# Side-chain swaps in a minibinder against a bacterial N-acetyltransferase

The target was bacterial 2,3,4,5-tetrahydropyridine-2,6-dicarboxylate N-acetyltransferase.

Target sequence: MKAKLDKTNPKGVHIGAGTYIAFGSVILTHDMCRAIHKDVKIGENCFIGGNSIIMPGVTLGDSCIVAAGAVVTKDVSSGTIVAGNPAVVIRENIKTKALGILINE

Starting minibinder sequence: SEREYSGEHAILILQFLLDLLMEQGEERLVARVLRFDMRMTRDLMKDPNLRMRIIRDGDTATLRVRDESVTVSAEDVERVLNMQ

This is the structural model for those sequences.
């Protein structure tokens, strides 16, 4: 897994067990416009797609999927797939196991 | 042989395939697969029932969504599918 964390606040990123962070994703914890730090929290069994960006202060729940290239500007509820820039919900009520792998029910 | 996957499964399959291809140093193929992935994701945002087909022909596999496709090694695709 290769992802870029904000070097100005590396302890401000909280990632739950089983979450996969794909190559080129960027997790930001510094609000450059306000010069303040906002923690990012990501739950368990999520999938953070390649070249995505998670903006400061965002909370993602458990079992979330962030599609490749998405720019996440708002909190994402558990069991939700988001895509696009800015990211919008495209699917809800999903369940995942480790690495964000979907569980069919 | 032919297999069909939902858009949400395709998101995962394509990203794991990209990771594998990048590790292999396949820069041109990575570019093509990434473009295919981004187009599929855009279309999925408009059509939540969008599906991806994987069509195996010998040593190659073709990933297809609507009129877009990309062809990769069948072995690489099978490795990714076995992770699911």
């Amino acid at each position: 897994m290769k992802a870029k964390l904000d070097k100005t606040n590396p302890k401000g990123v909280h990632i739950g067990a089983g979450t996969y962070i794909a190559f080129g994703s960027v997790i930001l914890t510094h609000d450059m416009c306000r010069a303040i730090h906002k923690d990012v929290k990501i739950g368990e069994n999520c999938f953070i797609g390649g070249n995505s960006i998670i903006m400061p202060g965002v909370t993602l729940g458990d079992s979330c999927i962030v599609a490749a290239g998405a720019v996440v500007t708002k909190d994402v509820s558990s069991g939700t797939i988001v895509a696009g820039n800015p990211a919008v919900v495209i699917r809800e009520n999903i369940k995942t196991k480790a690495l964000g792998i979907l569980i069919n029910e | 042989s032919e297999r069909e996957y939902s858009g949400e499964h395709a998101i995962l399959i394509l990203q794991f395939l990209l990771d594998l291809l990048m590790e292999q140093g396949e820069e041109r193929l990575v570019a093509r697969v990434l473009r295919f992935d981004m187009r599929m994701t855009r279309d999925l945002m408009k059509d939540p029932n969008l599906r991806m087909r994987i069509i195996r022909d010998g040593d190659t596999a073709t990933l297809r969504v609507r009129d877009e496709s990309v062809t990769v090694s069948a072995e690489d695709v099978e490795r990714v599918l076995n992770m699911q």

Every structure and binding outcome described here was computed rather than measured.

## Glu8→Asn

The starting sequence served as the template, the best design so far, and swapping Glu8→Asn in its first helix was predicted to diminish binding. Glu8 had formed a salt bridge with target Arg91 and rested against target Leu102. The variant could not be placed reliably on the target, perhaps because asparagine is too short to reach these partners.

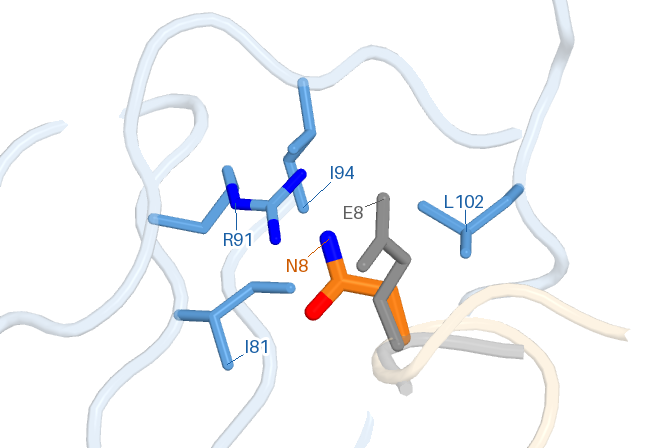
Glu8→Asn overlaid on the template pose, with the old side chain in gray, the new one in orange, and target residues including Arg91 and Leu102 in blue. Dashes in these pictures mark polar contacts in a single prediction; the text follows the consensus of the predictions, so the two can differ.

## Leu44→Ala

The design with Leu44→Ala, in helix 2, was inferior by the score. Leucine had made a hydrophobic contact with target Ile90, which a lone methyl group probably could not maintain. The modelled binding mode became uncertain, and the swap was dropped.

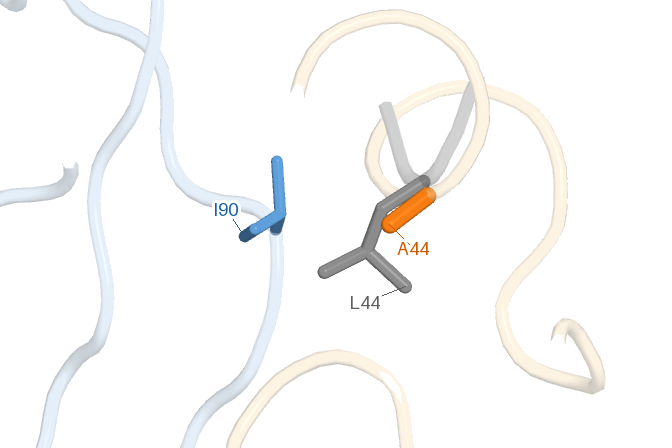
Leu44→Ala overlaid on the template pose beside target Ile90.

## Ile11→Val

Ile11→Val, in helix 1, was expected to give a much weaker binder. Ile11 had lain against target Ala67, and removing just one carbon left no dependable model of the complex. Because alanine projects so little, the binder may have to supply the reach here.

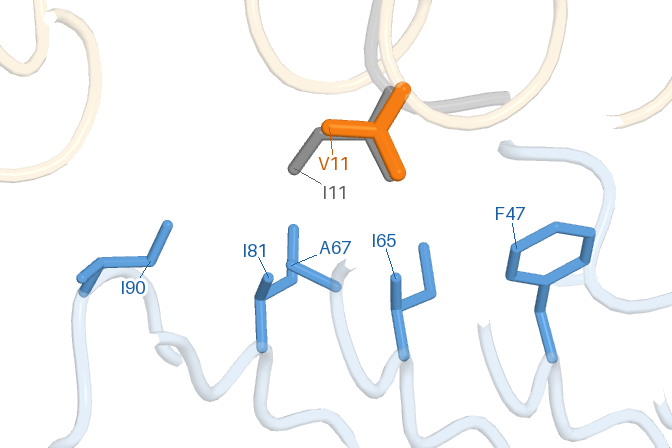
Ile11→Val near target Phe47, Ile65 and Ala67.

## Met45→Phe

Met45→Phe, in helix 2, was predicted to diminish binding sharply. Methionine had covered target Ala83, Gly84 and Ile90, whereas the variant had no well-defined placement. A flexible chain can plausibly follow this surface more closely than a rigid ring.

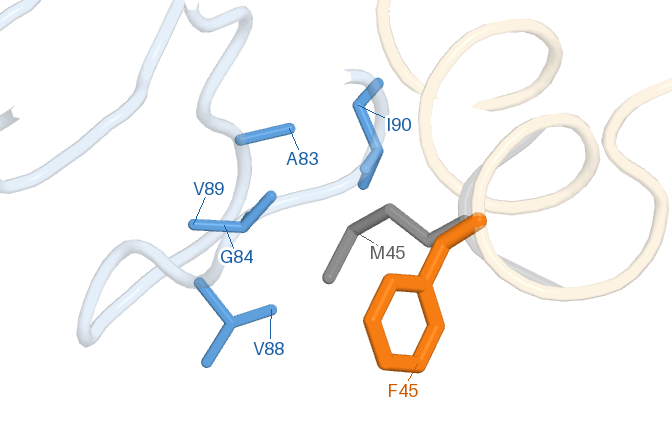
Met45→Phe near target Ala83, Gly84 and Ile90.

## Gln15→Met

With Gln15→Met in helix 1, the design was far inferior by the score. Glutamine had touched target Ala22 and Phe47 and hydrogen-bonded to the backbone of target Gly50. The new complex was too uncertain to interpret, although a sizeable nonpolar group may be poorly suited to a site beside polar backbone atoms.

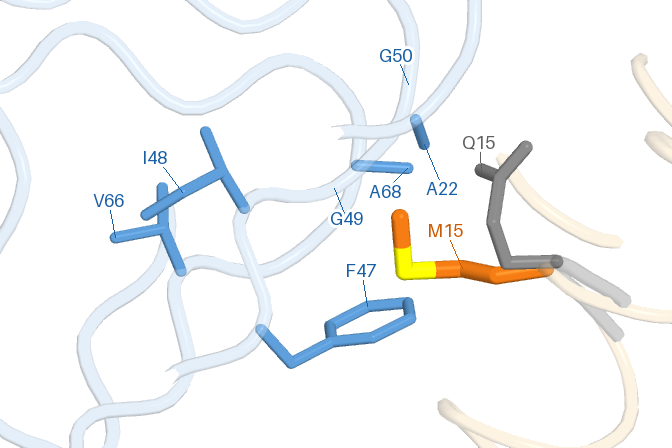
Gln15→Met overlaid on the template pose near target Ala22, Phe47 and Gly50.

## Thr41→Leu

A much weaker binder was expected from Thr41→Leu in helix 2. Threonine had only grazed target Ala67 and Ala83, and with leucine no convincing arrangement of the two chains emerged. The light contact apparently did not mean there was room for a larger residue.

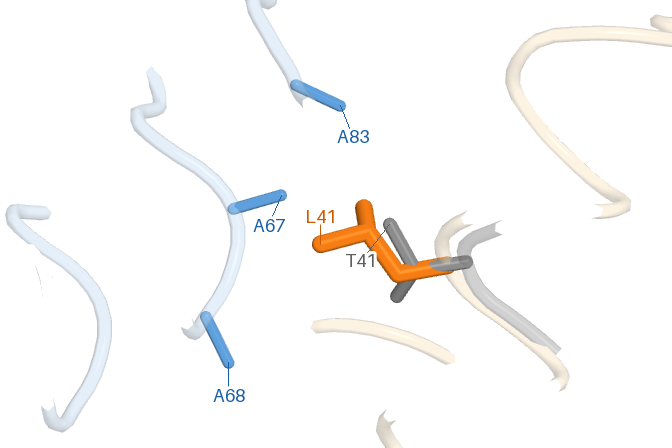
Thr41→Leu overlaid on the template pose near target Ala67, Ala68 and Ala83.

## Leu18→Ala

Leu18→Ala, in helix 1, was predicted to boost binding substantially. Leu18 had made no consistent contact with the target, yet Ala18 sat against target Phe23, and binder Asp19, Val30 and Leu34 gained contacts with the same residue. This suggested that leucine had obstructed a niche for the aromatic ring between the binder's first two helices. The design became the template.

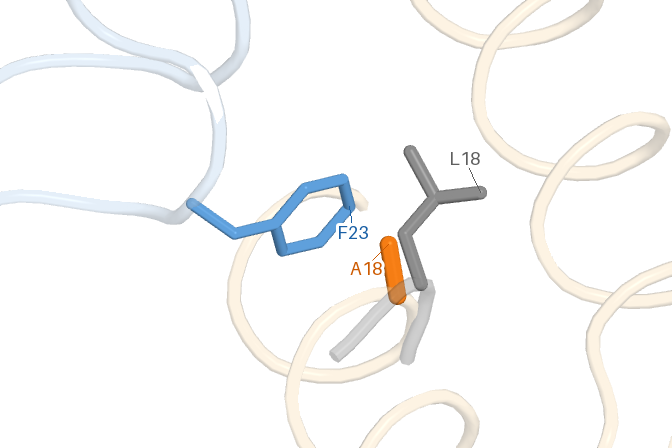
Leu18→Ala beside target Phe23.

## Asp19→Leu and Gln84→Leu

Combining Asp19→Leu in helix 1 with Gln84→Leu at the C-terminus gave a design far inferior by the score. Asp19 had hydrogen-bonded to target Tyr20 and lain against both that ring and target Phe23, while Gln84 had only brushed target Lys97 and Ile101. The variant's position on the target was unresolved. Loss of the hydrogen bond was a plausible cause, but neither swap was tested alone.

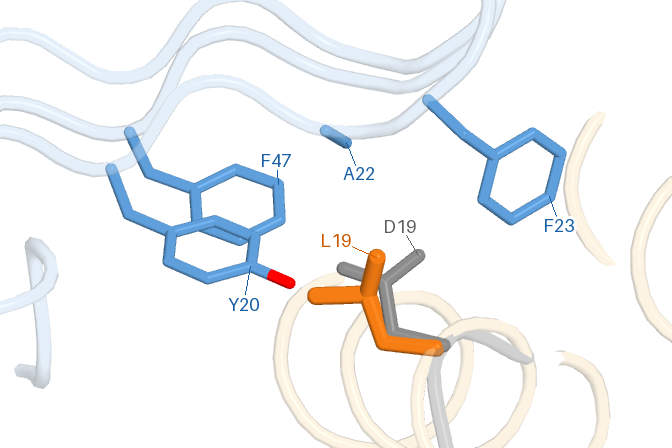
Asp19→Leu overlaid on the template pose near target Tyr20 and Phe23.

## Met38→His and Leu44→Gln

Together, the helix 2 swaps Met38→His and Leu44→Gln were predicted to diminish binding greatly. Met38 had skimmed target Ala68 and Gly69, and Leu44 had met target Ile90. No trustworthy complex was obtained. Making this helix face more polar probably cost hydrophobic packing, though the share due to each swap was unknown.

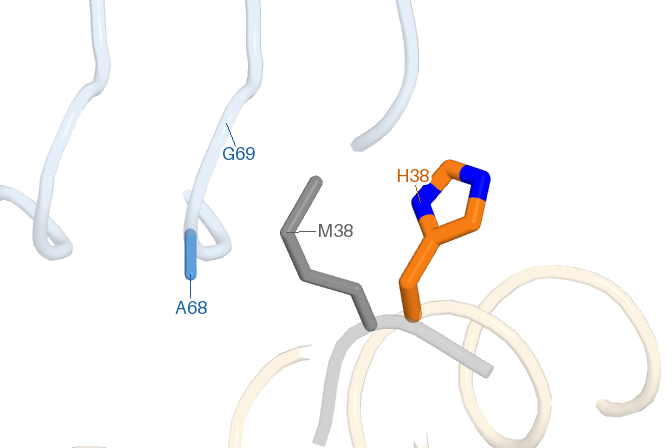
Met38→His beside target Ala68 and Gly69.

## Gln15→Ile

The Gln15→Ile design was expected to be a far weaker binder than the template. In that template Gln15 leaned on target Phe47, whereas the variant could not be positioned with confidence. As with methionine, nonpolar bulk seemed unwelcome here, and the β-branch of isoleucine may have added crowding.

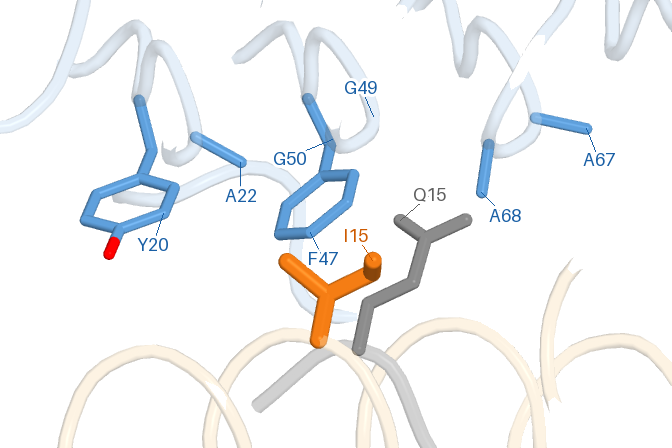
Gln15→Ile near target Ala22, Phe47 and Gly50.

## Val30→Ala

Val30→Ala, in helix 2, was superior by the score. Valine had touched target Phe23, while alanine had no persistent partner on the target, so the contacts alone did not explain the gain. A smaller residue may have eased the fit around the ring. The swap joined Leu18→Ala in the template.

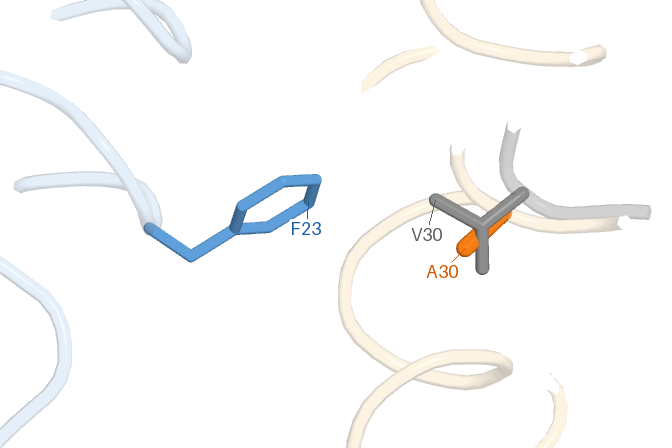
Val30→Ala beside target Phe23.

## Met38→Tyr

Met38→Tyr was predicted to diminish binding severely. Tyrosine preserved the contact that methionine now made with target Ala68, reached target Gly69 and hydrogen-bonded to target Asn51. These additions did not account for the loss, although fitting a large ring so near the target backbone may have carried a cost. Methionine was retained.

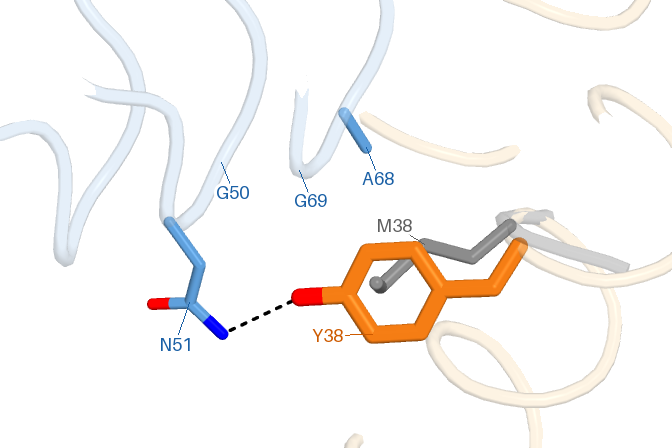
Met38→Tyr near target Asn51, Ala68 and Gly69.

## Ile11→Phe

By the score, Ile11→Phe was far inferior to the template. The ring still met target Ala67 and extended to target Ile81 and Ile90, but neighbouring binder Leu12 lost its contact with target Ile65. Taken with the valine result, this suggested a closely fitted site that tolerates neither less nor more bulk.

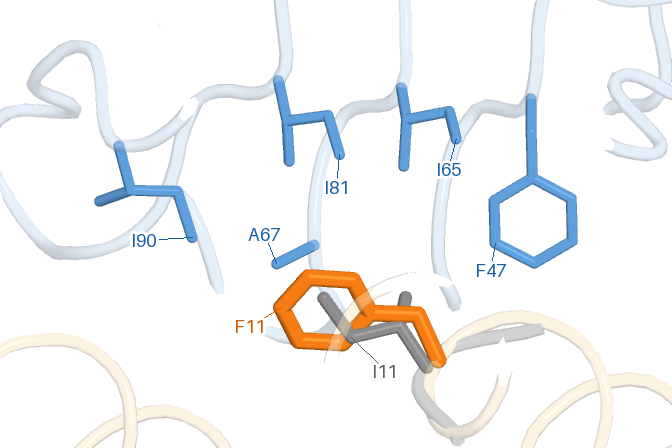
Ile11→Phe among target Ile65, Ala67, Ile81 and Ile90.

## Leu44→Phe

Leu44→Phe left predicted binding essentially unchanged. Phenylalanine rested on target Ile90 as leucine had. Elsewhere, binder His9 gained a hydrogen bond to target Asn104, and binder Leu12 lost contact with target Gly100. Position 44 appeared to accept either large hydrophobic residue, and the template kept leucine.

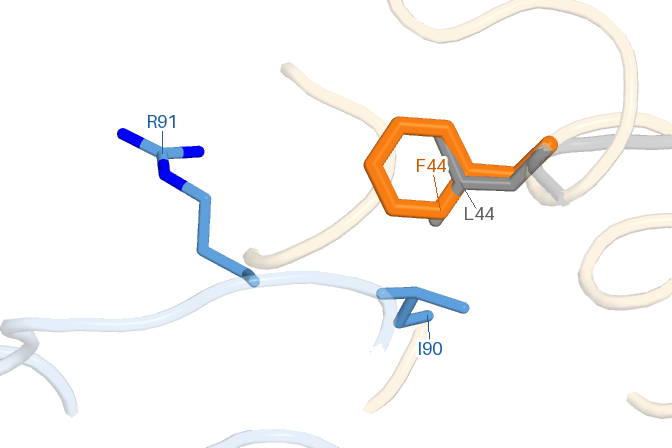
Leu44→Phe beside target Ile90 and Arg91.

## His9→Gln and Gln15→Gly

The design carrying His9→Gln and Gln15→Gly, both in helix 1, was expected to be a stronger binder. His9 had contacted target Leu102 and Glu105, whereas Gln9 only grazed target Leu102 and Asn104. In the template, Gln15 had touched target Ala22 and Phe47 and hydrogen-bonded to the target Gly50 backbone. Glycine kept just a faint contact with Phe47, and binder Leu34 now reached Gly50.

Removing the side chain at position 15 may have let the helices settle closer to the target, consistent with the poor showing of methionine and isoleucine. Neither swap was isolated, however, and both entered the template.

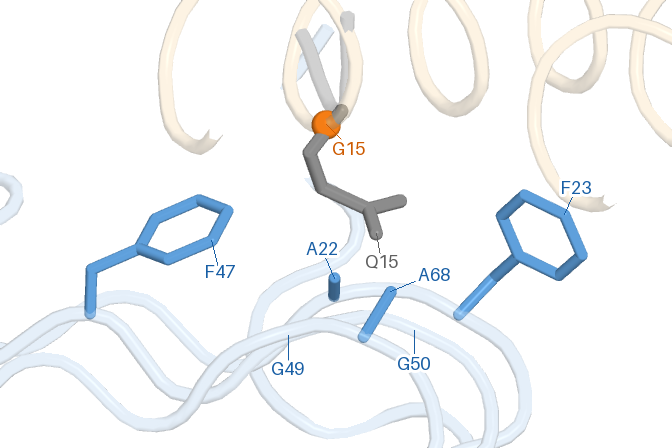
Gln15→Gly near target Ala22, Phe47 and Gly50.

## Asp37→His and Gln84→Arg

Pairing Asp37→His in helix 2 with the terminal Gln84→Arg was predicted to diminish binding. His37 kept the contact with target Ala68 and added target Ala67, but binder Leu34 parted from target Gly50 and Asn51, and binder Met38 from Ala68. The backbone hydrogen bond between Gln84 and target Lys97 also disappeared, leaving arginine only loosely near target Lys97 and Ile101. Crowding by histidine or repulsion between arginine and lysine could have been responsible. Neither swap was kept.

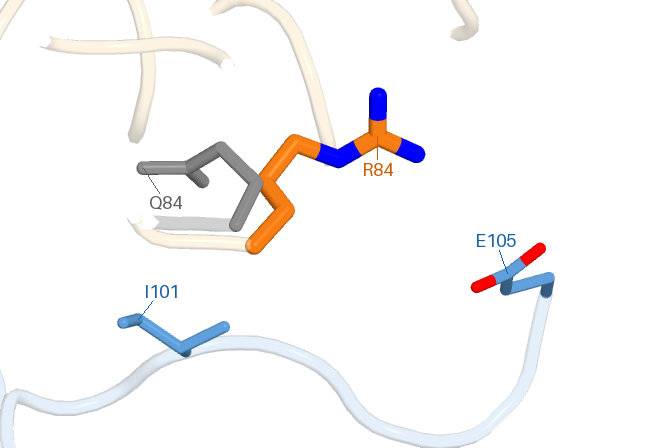
Gln84→Arg near target Ile101 and Glu105.

## Glu8→Tyr and Phe16→Met

With Glu8→Tyr and Phe16→Met in helix 1, the design was comparable to the template by the score. Tyr8 gave up the salt bridge but stayed against target Ile81 and Arg91, and it both touched target Ile90 and hydrogen-bonded to its backbone. Met16 retained the phenylalanine's partners, target Tyr20, Phe47, Leu99 and Ile101.

Binder Gln9 and Gln84 gained contacts with target Glu105 and Ile101, respectively, while binder Leu12 lost Ile101 and the backbone of binder Pro48 lost its hydrogen bond to Arg91. Gains and losses may have cancelled, and the template was left as it was.

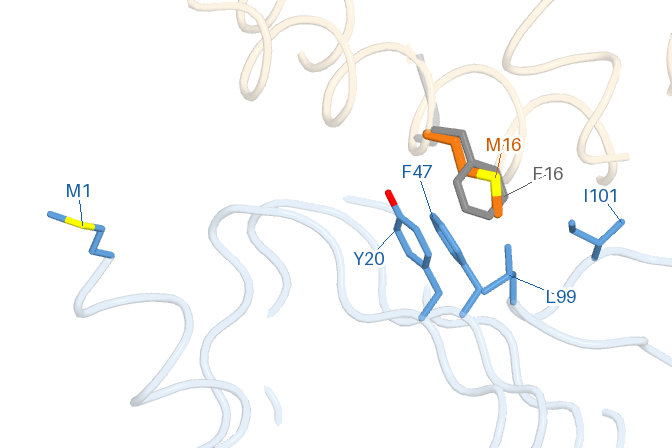
Phe16→Met among target Tyr20, Phe47, Leu99 and Ile101.

## Asp19→Leu and Met83→Phe

Asp19→Leu, combined with Met83→Phe in helix 3, was expected to yield a much weaker binder. Aspartate had hydrogen-bonded to target Tyr20 and the target Phe23 backbone, while touching both residues and target Ala22. Leucine kept only a nonpolar contact with Tyr20. Binder residue 83 shifted from target Met1 to target Leu99 and Ile101. Both designs containing Leu19 thus fared badly, which implicated the lost hydrogen bonding without proving it.

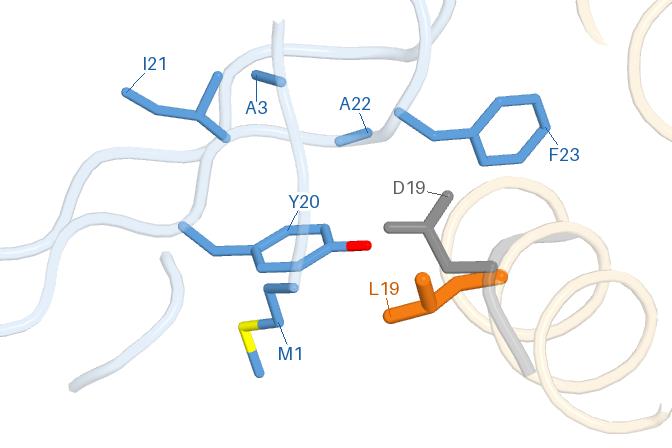
Asp19→Leu near target Tyr20, Ala22 and Phe23.

## The final template: His9→Gln, Gln15→Gly, Leu18→Ala and Val30→Ala

The highest-ranked design carried these four swaps. It was far superior to the starting sequence by the score, and its interface was predicted with confidence.

Final minibinder sequence: SEREYSGEQAILILGFLADLLMEQGEERLAARVLRFDMRMTRDLMKDPNLRMRIIRDGDTATLRVRDESVTVSAEDVERVLNMQ

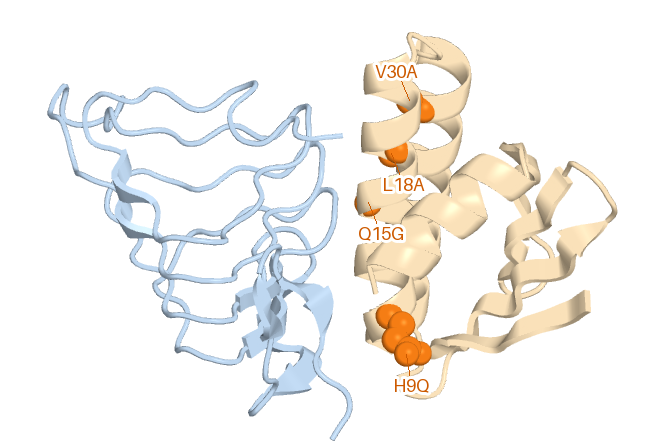
The final complex, with the target in pale blue, the binder in pale orange and the side chains that differ from the start as orange spheres.

## What the predictions favored against this target

The predictions favored a closely fitted hydrophobic face on two binder helices. In helix 1, Leu12 and Phe16 covered the target patch around Phe47 and Ile101, and position 11 preferred isoleucine to a smaller or larger residue opposite target Ala67. In helix 2, position 44 called for a large hydrophobic side chain against target Ile90, while flexible methionines at positions 38 and 45 suited the target's alanine and glycine surfaces better than the rings tried.

Polar contacts flanked this face. The models favored keeping binder Asp19, which hydrogen-bonded to target Tyr20 and the Phe23 backbone, and a residue at position 8 long enough to reach target Arg91. Glutamate served there, and tyrosine was tolerated alongside Phe16→Met.

Small residues were preferred at binder positions 18 and 30, where alanines seemed to leave room for target Phe23, and at position 15, where glycine was favored in combination with Gln9. The changes to avoid were nonpolar bulk at position 15, leucine at 41, aromatic rings at 11, 38 and 45, and probably leucine at 19. Added contacts did not by themselves improve predicted binding, and every design that advanced the template had at least one side chain made smaller.